Student: Which surface of the target does this nanobody cover?

Tutor: Mainly a helical face of the Arm DNA-binding domain-containing protein from Apibacter adventoris. All structures and outcomes here are computed predictions, untested by experiment.

Student: The target reads: MHSTFKILFYIKKNAIKSNGKAPIMARITLNGEISQFSVKCEIDPAEWNLKAGKANGRSANAIKLNGLLDILYWVLPVRVSHTPLLISI

The starting binder reads: QVQLQESGGGLVQPGGSLRLSCIASGRISSNYIFGWFRQVPGKERTFVSGIIWGDGEAYYVNSVKGRFTISRDRAKNTVYLQMNSLKPEDTAVYYCAASKGFHREMYWGQGTQVTVSS

Predicted complex (target, then binder):
Amino acid sequence: MHSTFKILFYIKKNAIKSNGKAPIMARITLNGEISQFSVKCEIDPAEWNLKAGKANGRSANAIKLNGLLDILYWVLPVRVSHTPLLISI
Amino acid sequence: QVQLQESGGGLVQPGGSLRLSCIASGRISSNYIFGWFRQVPGKERTFVSGIIWGDGEAYYVNSVKGRFTISRDRAKNTVYLQMNSLKPEDTAVYYCAASKGFHREMYWGQGTQVTVSS
């Protein structure tokens, strides 16, 4: 039996807010089971790279957002051990 | 490629403090993330704290929030973990980690032992 684990970051295009920004979501696939949750960040859809699942460019805001997504990628495999972890500032 | 060297571990009484250091060699750009993981024998390595190299934004697991502070010194290529109000359950080998992100190599130090005991 193969253990499979995937993380995808995407934007909710059907939930664009009044400021024109879309919420960013994470989708976790573990052995065929899917979990989704909000990253609690938002971005202008024009700045989002759909294929890469991250912000375009090298602006300070892009570095901050992409850095958060990278840290989440580190943290999320730990949750599969049934240890509830919350990332906080 | 990046090489990491931890230091600052030791034996401390409950309620005590330690400051861990992680010196990075090699080229570090703003998009790198650094972090601390810890491992108790017989268990998997678990995330403790992370920092975005470029802007210094810090992240913590709930069990250490308010007690641990991660920081970096860009001039010294060093990441720190200030550990206050230490508890016996904080006893572990602490590892520094670095990465450019998804699909990129992760770099690890050799670890430094922290023991919190009476």

Where do they meet?

Tutor: Binder Ile33, Phe37, Phe47, Ala97, Ser99 and Met106 surround target Trp74, while binder Ile52 and Tyr59 lie further along the helix. Numbering is sequential along each chain, not by an antibody scheme. Replacements are always in the binder, and the partners they touch belong to the target.

Student: Gly50 grazes target Ile71, and Tyr59 rests on Leu68 and Ile71. Does G50S+Y59S make the modelled binder stickier?

Tutor: No, much less sticky in the prediction, with no reliable pose. Losing the ring's hydrophobic cover may contribute.

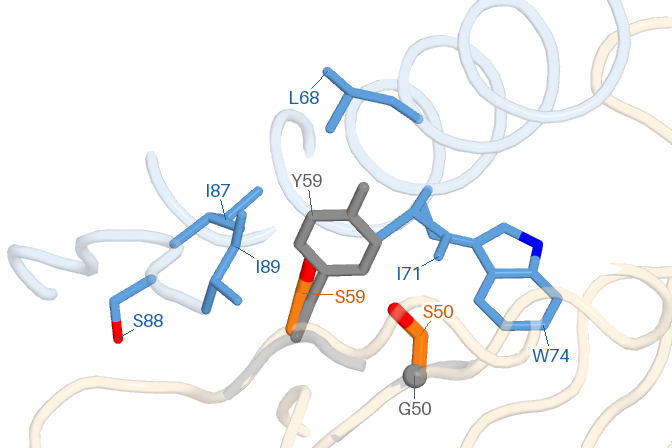
G50S+Y59S near target Leu68, Ile71 and Trp74, with old side chains gray, new ones orange and target residues blue. These views use one predicted model apiece and draw its polar contacts as dashes; only those that persist from model to model count as bonds in the text.

Student: How does F34Y+A98L+G101E alter the interaction? Phe34 and Ala98 brush target Trp74, and Gly101 brushes Asp70.

Tutor: The predicted interaction is greatly diminished. The mutant cannot be confidently placed; perhaps the larger side chains crowd the loops.

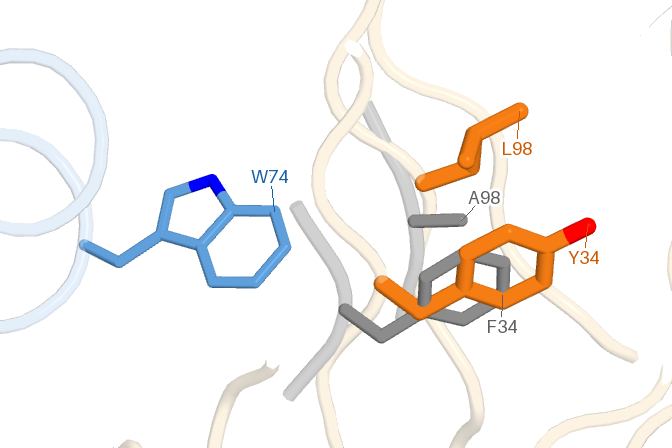
F34Y and A98L beside target Trp74.

Student: Tyr59 covers target Leu68 and Ile71, while Phe102 hardly reaches Asp70. Will Y59N+F102W let the binder engage more strongly?

Tutor: No, less strongly, the model suggests. No dependable pose emerges, though polar asparagine seems ill suited to that greasy patch.

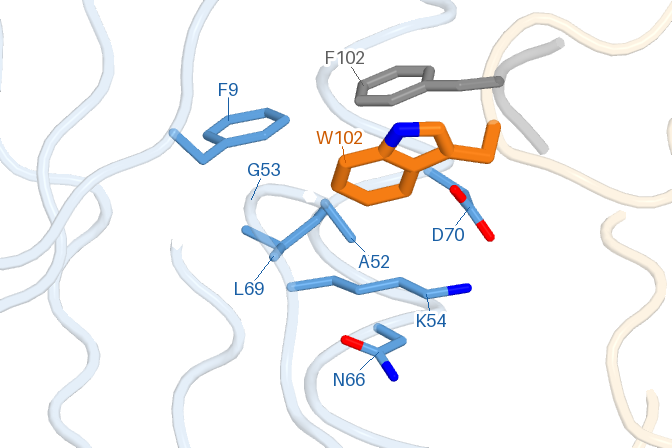
F102W near target Phe9, Lys54 and Asp70.

Student: Ala97 and Ser99 sit against target Trp74, which Phe34 skims. True or false: F34M+A97M+S99F would boost predicted affinity.

Tutor: False; predicted affinity goes down. The binder docks differently, with Met97 on target Ile71 and Phe99 on Leu68 and Ile71. Their bulk may leave the tryptophan too little room.

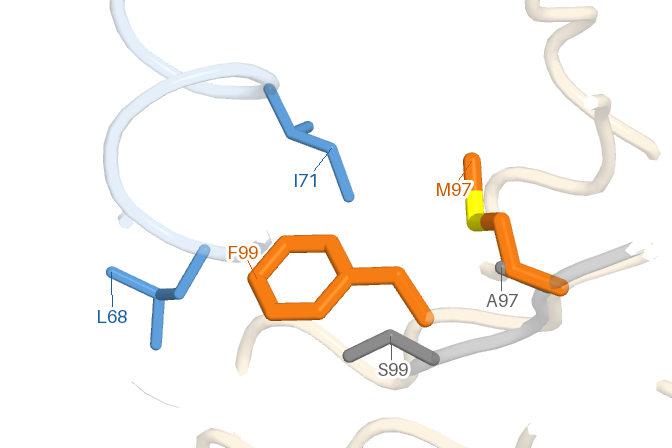
A97M and S99F by target Leu68 and Ile71, with the old binder overlaid on the new pose.

Student: Gly101 grazes target Asp70, and Met106 leans on Trp74. Does G101S+M106E make the binder stickier?

Tutor: Yes, it is predicted to be stickier, and this becomes the working design. Ser101 still only grazes Asp70, but Glu106 hydrogen-bonds to Trp74. Pairing a carboxylate with the indole NH plausibly helps, although neither replacement is isolated.

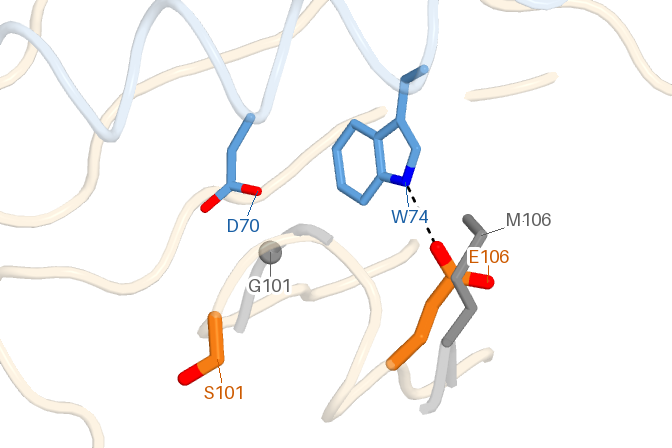
G101S+M106E with target Asp70 and Trp74.

Student: In this working design, Phe102 nestles among target Phe9, Lys54, Asn66, Leu69, Asp70 and Tyr73, with a backbone hydrogen bond to Asp70. Ile33 covers Gly67, Asp70, Ile71 and Trp74; Lys100 skims Asp70. How does I33A+K100D+F102E alter the interaction?

Tutor: It is sharply diminished in the model, leaving no trustworthy pose. Trimming the central isoleucine may remove important packing.

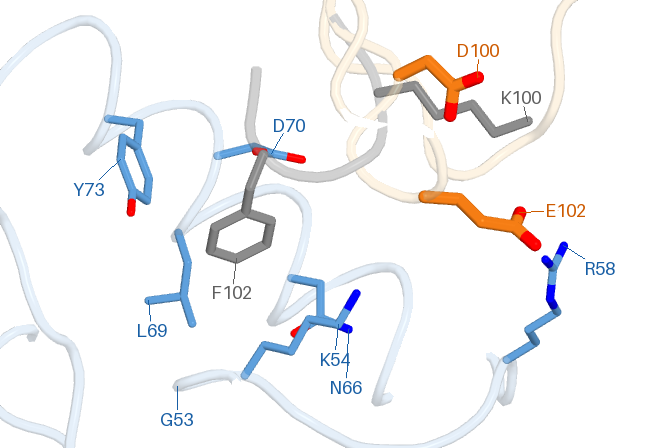
K100D and F102E near target Lys54, Arg58 and Asp70.

Student: Gly50 brushes target Ile71, Ile52 meets Lys64 and Gly67, and Glu106 bonds to Trp74. Will G50L+I52M+E106P give stronger engagement?

Tutor: No, far weaker engagement is expected, with placement uncertain. Proline cannot supply glutamate's hydrogen bond, and leucine may not fit.

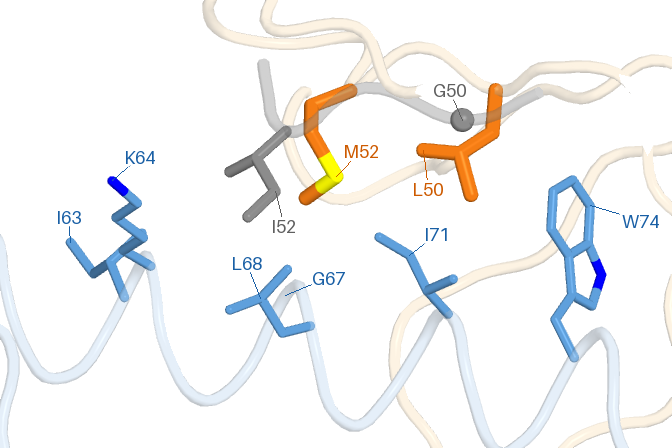
G50L and I52M near target Lys64, Gly67 and Ile71.

Student: Ala97 and Ser99 contact target Trp74; Ser101 grazes Asp70. True or false: A97P+S99G+S101L would raise affinity.

Tutor: False; computed affinity falls steeply, without a convincing pose. Proline and glycine could disturb the binder loop's shape.

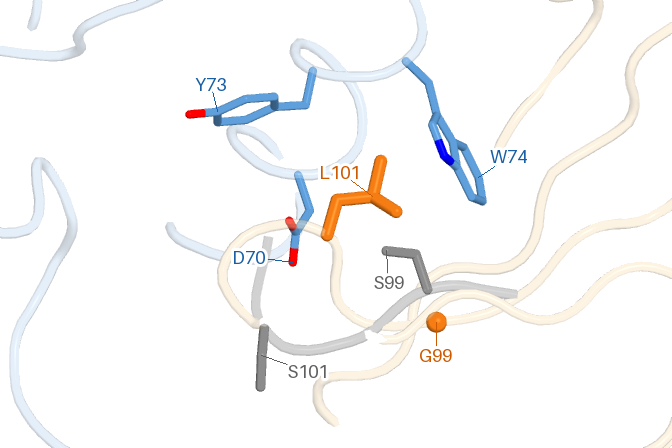
S99G and S101L near target Asp70, Tyr73 and Trp74.

Student: Gly35 skims target Trp74, and Phe102 occupies the patch around Leu69 and Tyr73. Does G35A+F102Y make the binder stickier?

Tutor: No, much less sticky, by prediction. Ala35 meets Trp74, while Tyr102 hydrogen-bonds to the Gly53 backbone and retains packing only with Lys54 and Asp70. Its hydroxyl may draw the ring out of that patch.

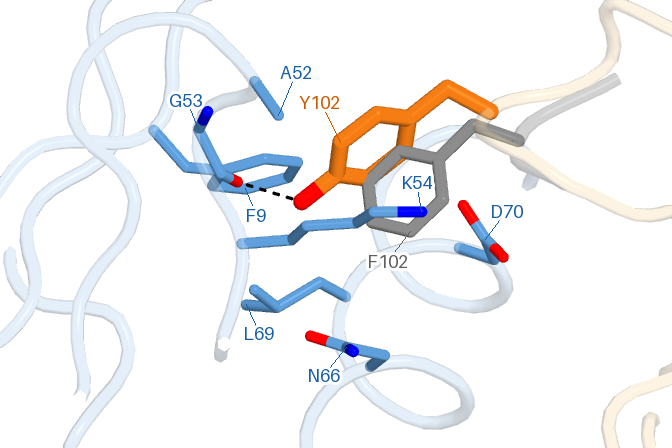
F102Y with target Gly53, Lys54 and Asp70.

Student: Ser30 brushes target Ile63, Ile33 lies along the helix from Gly67 to Trp74, and Ser99 touches Trp74. What does S30T+I33F+S99V do to the interaction?

Tutor: The modelled interaction is greatly diminished. With no reliable pose, crowding near target Trp74 is only a guess.

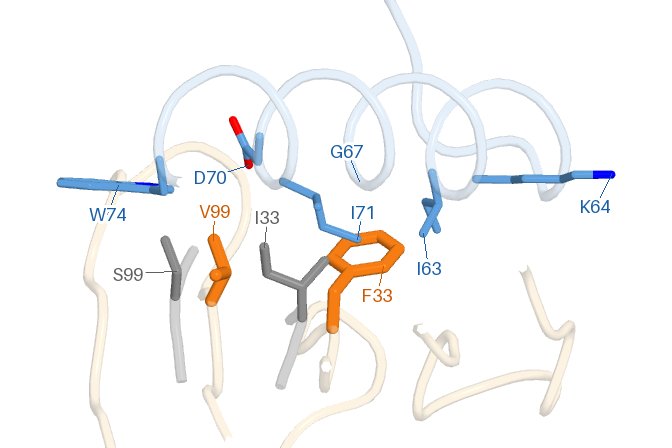
I33F and S99V near target Gly67, Ile71 and Trp74.

Student: Ser30 lightly touches target Ile63, as Phe34 and Gly35 do Trp74. Will S30R+F34L+G35Q let the binder engage more strongly?

Tutor: No, far less strongly in the prediction. Its position is unresolved, so contacts cannot explain why.

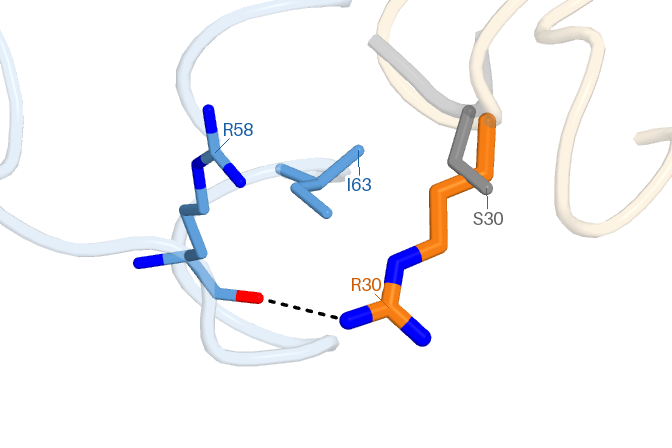
S30R near target Arg58 and Ile63.

Student: Binder Asn31 has no consistent partner, Gly35 grazes target Trp74, and Ser101 grazes Asp70. True or false: N31L+G35T+S101Y would boost affinity.

Tutor: False; expected affinity drops sharply. Thr35 meets Trp74, and Tyr101 hydrogen-bonds to Asn66 and the Gly57 backbone. However, the binder shifts and its Ile33 and Phe47 leave Trp74, which probably outweighs the new bonds.

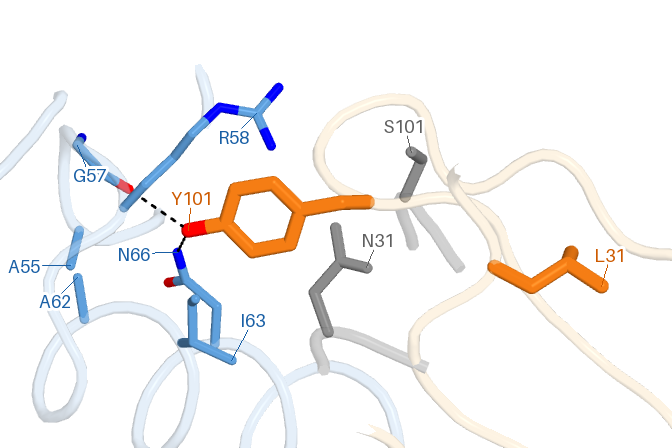
N31L and S101Y near target Gly57, Arg58 and Asn66.

Student: Phe34 and Gly35 skim target Trp74; Tyr59 covers Leu68 and Ile71. Does F34M+G35L+Y59S make the binder stickier?

Tutor: No, less sticky in the model. Leu35 presses on Trp74, apparently displacing binder Ile33, Phe47 and Ala97, which all lose that contact. Ser59 scarcely reaches Ile71.

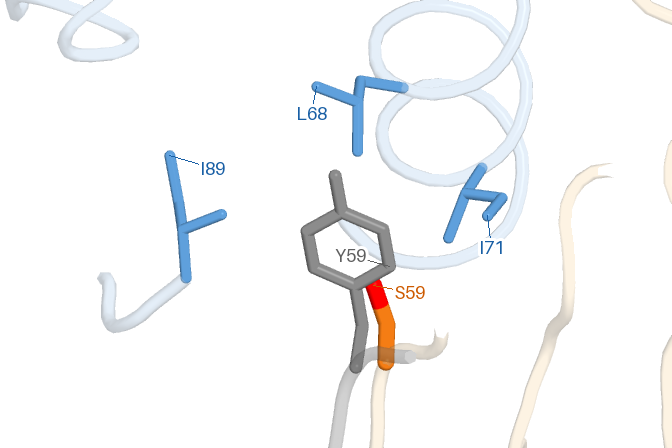
Y59S beside target Leu68 and Ile71.

Student: Ile33 spans target Gly67, Asp70, Ile71 and Trp74, and Phe102 fills its patch beside Lys54. How does I33T+F102D alter the interaction?

Tutor: The predicted interaction is diminished, despite salt bridges from binder Asp102 to Arg58 and binder Asp55 to Lys64. Thr33 loses Gly67, so the charge pairs may not repay the lost hydrophobic packing.

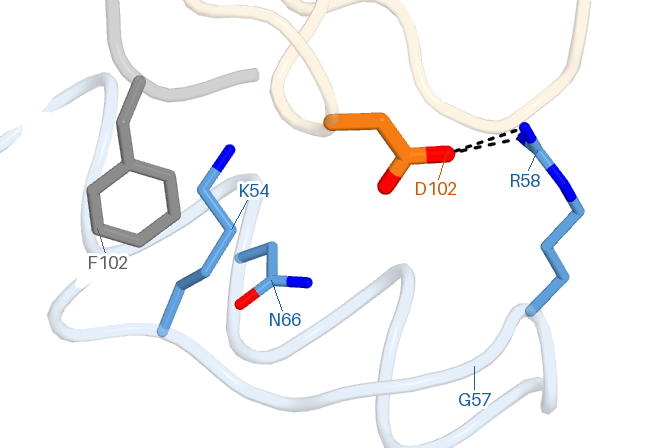
F102D near target Lys54 and Arg58, with the old binder overlaid on the new pose.

Student: Ile52 rests on target Lys64 and Gly67, Lys100 brushes Asp70, and His103 lies against Tyr73. Will I52A+K100R+H103K strengthen engagement?

Tutor: No, computed engagement is far weaker. Ala52 and Arg100 lack steady partners, Lys103 only skims Tyr73, and a shift takes binder Phe47 off Trp74. Ile52 and His103 may help brace the pose.

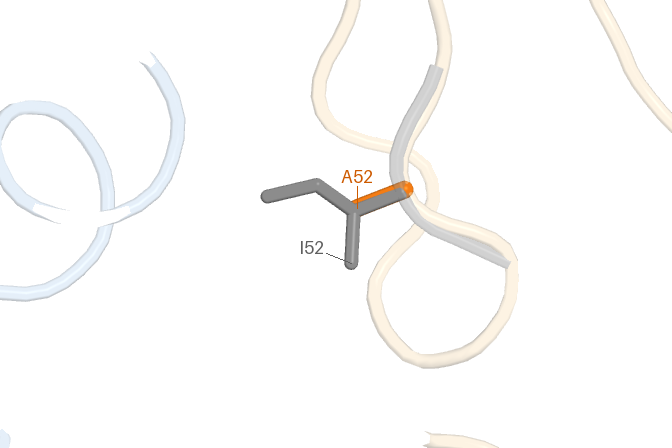
I52A, with the old binder overlaid on the new pose.

Student: Ser30 grazes target Ile63, and Ala98 grazes Trp74, which Ser99 contacts more fully. True or false: S30H+A98V+S99G would boost affinity.

Tutor: False; modelled affinity goes down. Gly99 hardly reaches Trp74, His30 has no steady contact, and the binder slides, its Phe47 losing Trp74. A looser tryptophan pocket is a plausible cause.

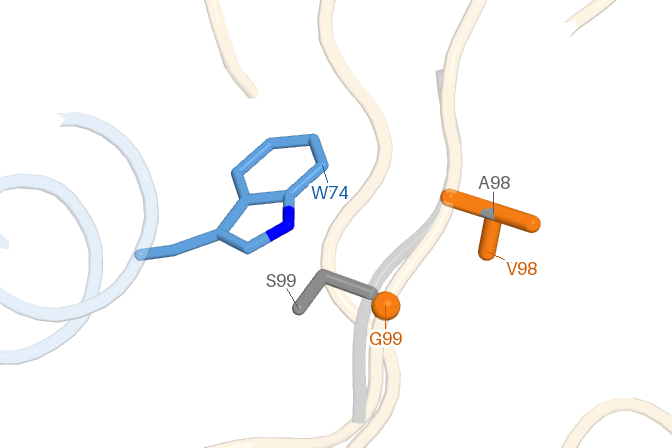
A98V and S99G beside target Trp74, with the old binder overlaid on the new pose.

Student: Ser30 skims target Ile63, binder Gly54 has no regular partner, and Phe102 sits between Lys54, Tyr73 and their neighbors. Does S30N+G54I+F102E make the binder stickier?

Tutor: Yes, stickier by prediction, so this becomes the working design. Asn30 meets Ile63, Ile54 covers Ala60 and Ile63, and Glu102 forms a salt bridge with target Lys54. Binder His103 gains a hydrogen bond to the Asp70 backbone. Added packing and charge pairing may both help, but F102E also appeared in a much poorer mutant, so context matters.

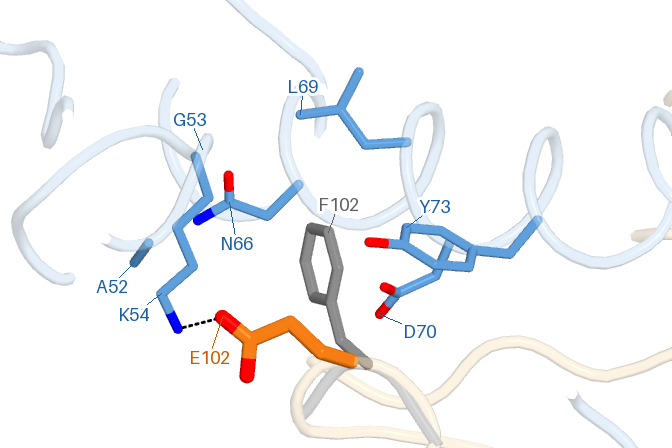
F102E with target Lys54, Asp70 and Tyr73.

Student: Phe34 now brushes target Ile71 and Trp74, Tyr59 covers Leu68 and Ile71, and Glu102 pairs with Lys54. How does F34L+Y59L+E102Y alter the interaction?

Tutor: The computed interaction is diminished. Leu59 keeps the same partners, while Tyr102 touches Lys54 without the salt bridge, a likely part of the cost.

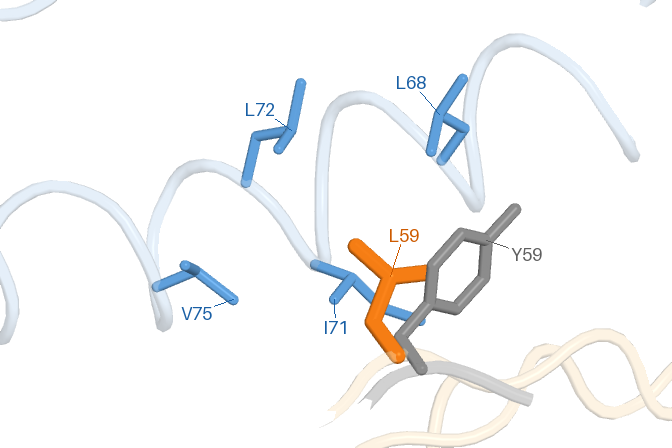
Y59L near target Leu68, Ile71 and Val75.

Student: Which design comes out best overall?

Tutor: The one carrying S30N+G54I+G101S+F102E+M106E. It is predicted to bind far better than the start, with moderate confidence in its interface.

Its sequence is: QVQLQESGGGLVQPGGSLRLSCIASGRISNNYIFGWFRQVPGKERTFVSGIIWIDGEAYYVNSVKGRFTISRDRAKNTVYLQMNSLKPEDTAVYYCAASKSEHREEYWGQGTQVTVSS

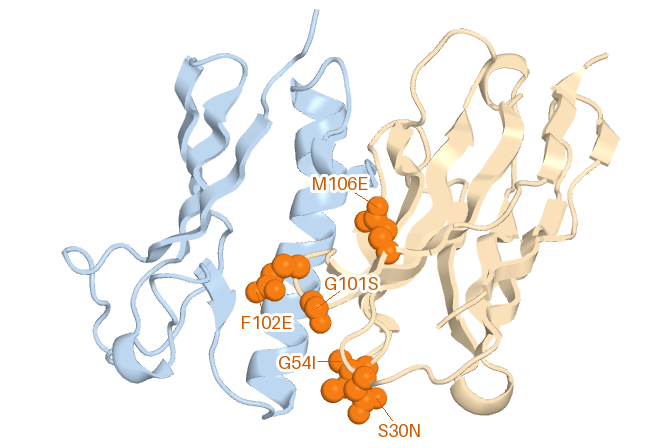
The final complex, with the target pale blue, the binder pale orange and side chains differing from the start as orange spheres.

Student: So what does this target want from a binder?

Tutor: The predictions favor a hydrophobic cradle for target Trp74: binder Ile33, Phe37 and Phe47, with small Gly35, Ala97 and Ser99 leaving room, and His103 and Glu106 offering hydrogen bonds. Along the helix, they favor substantial nonpolar surfaces, with binder Ile52 on Gly67 and Leu68, Tyr59 on Leu68 and Ile71, and Ile54 on Ala60 and Ile63. At the edge, binder Glu102 complements target Lys54.

They disfavor adding bulk around the tryptophan, shrinking binder positions 33, 52 or 59, putting proline at 97 or 106, and trading central packing for peripheral polar bonds. Because every mutant combines replacements, each single-position preference remains an inference.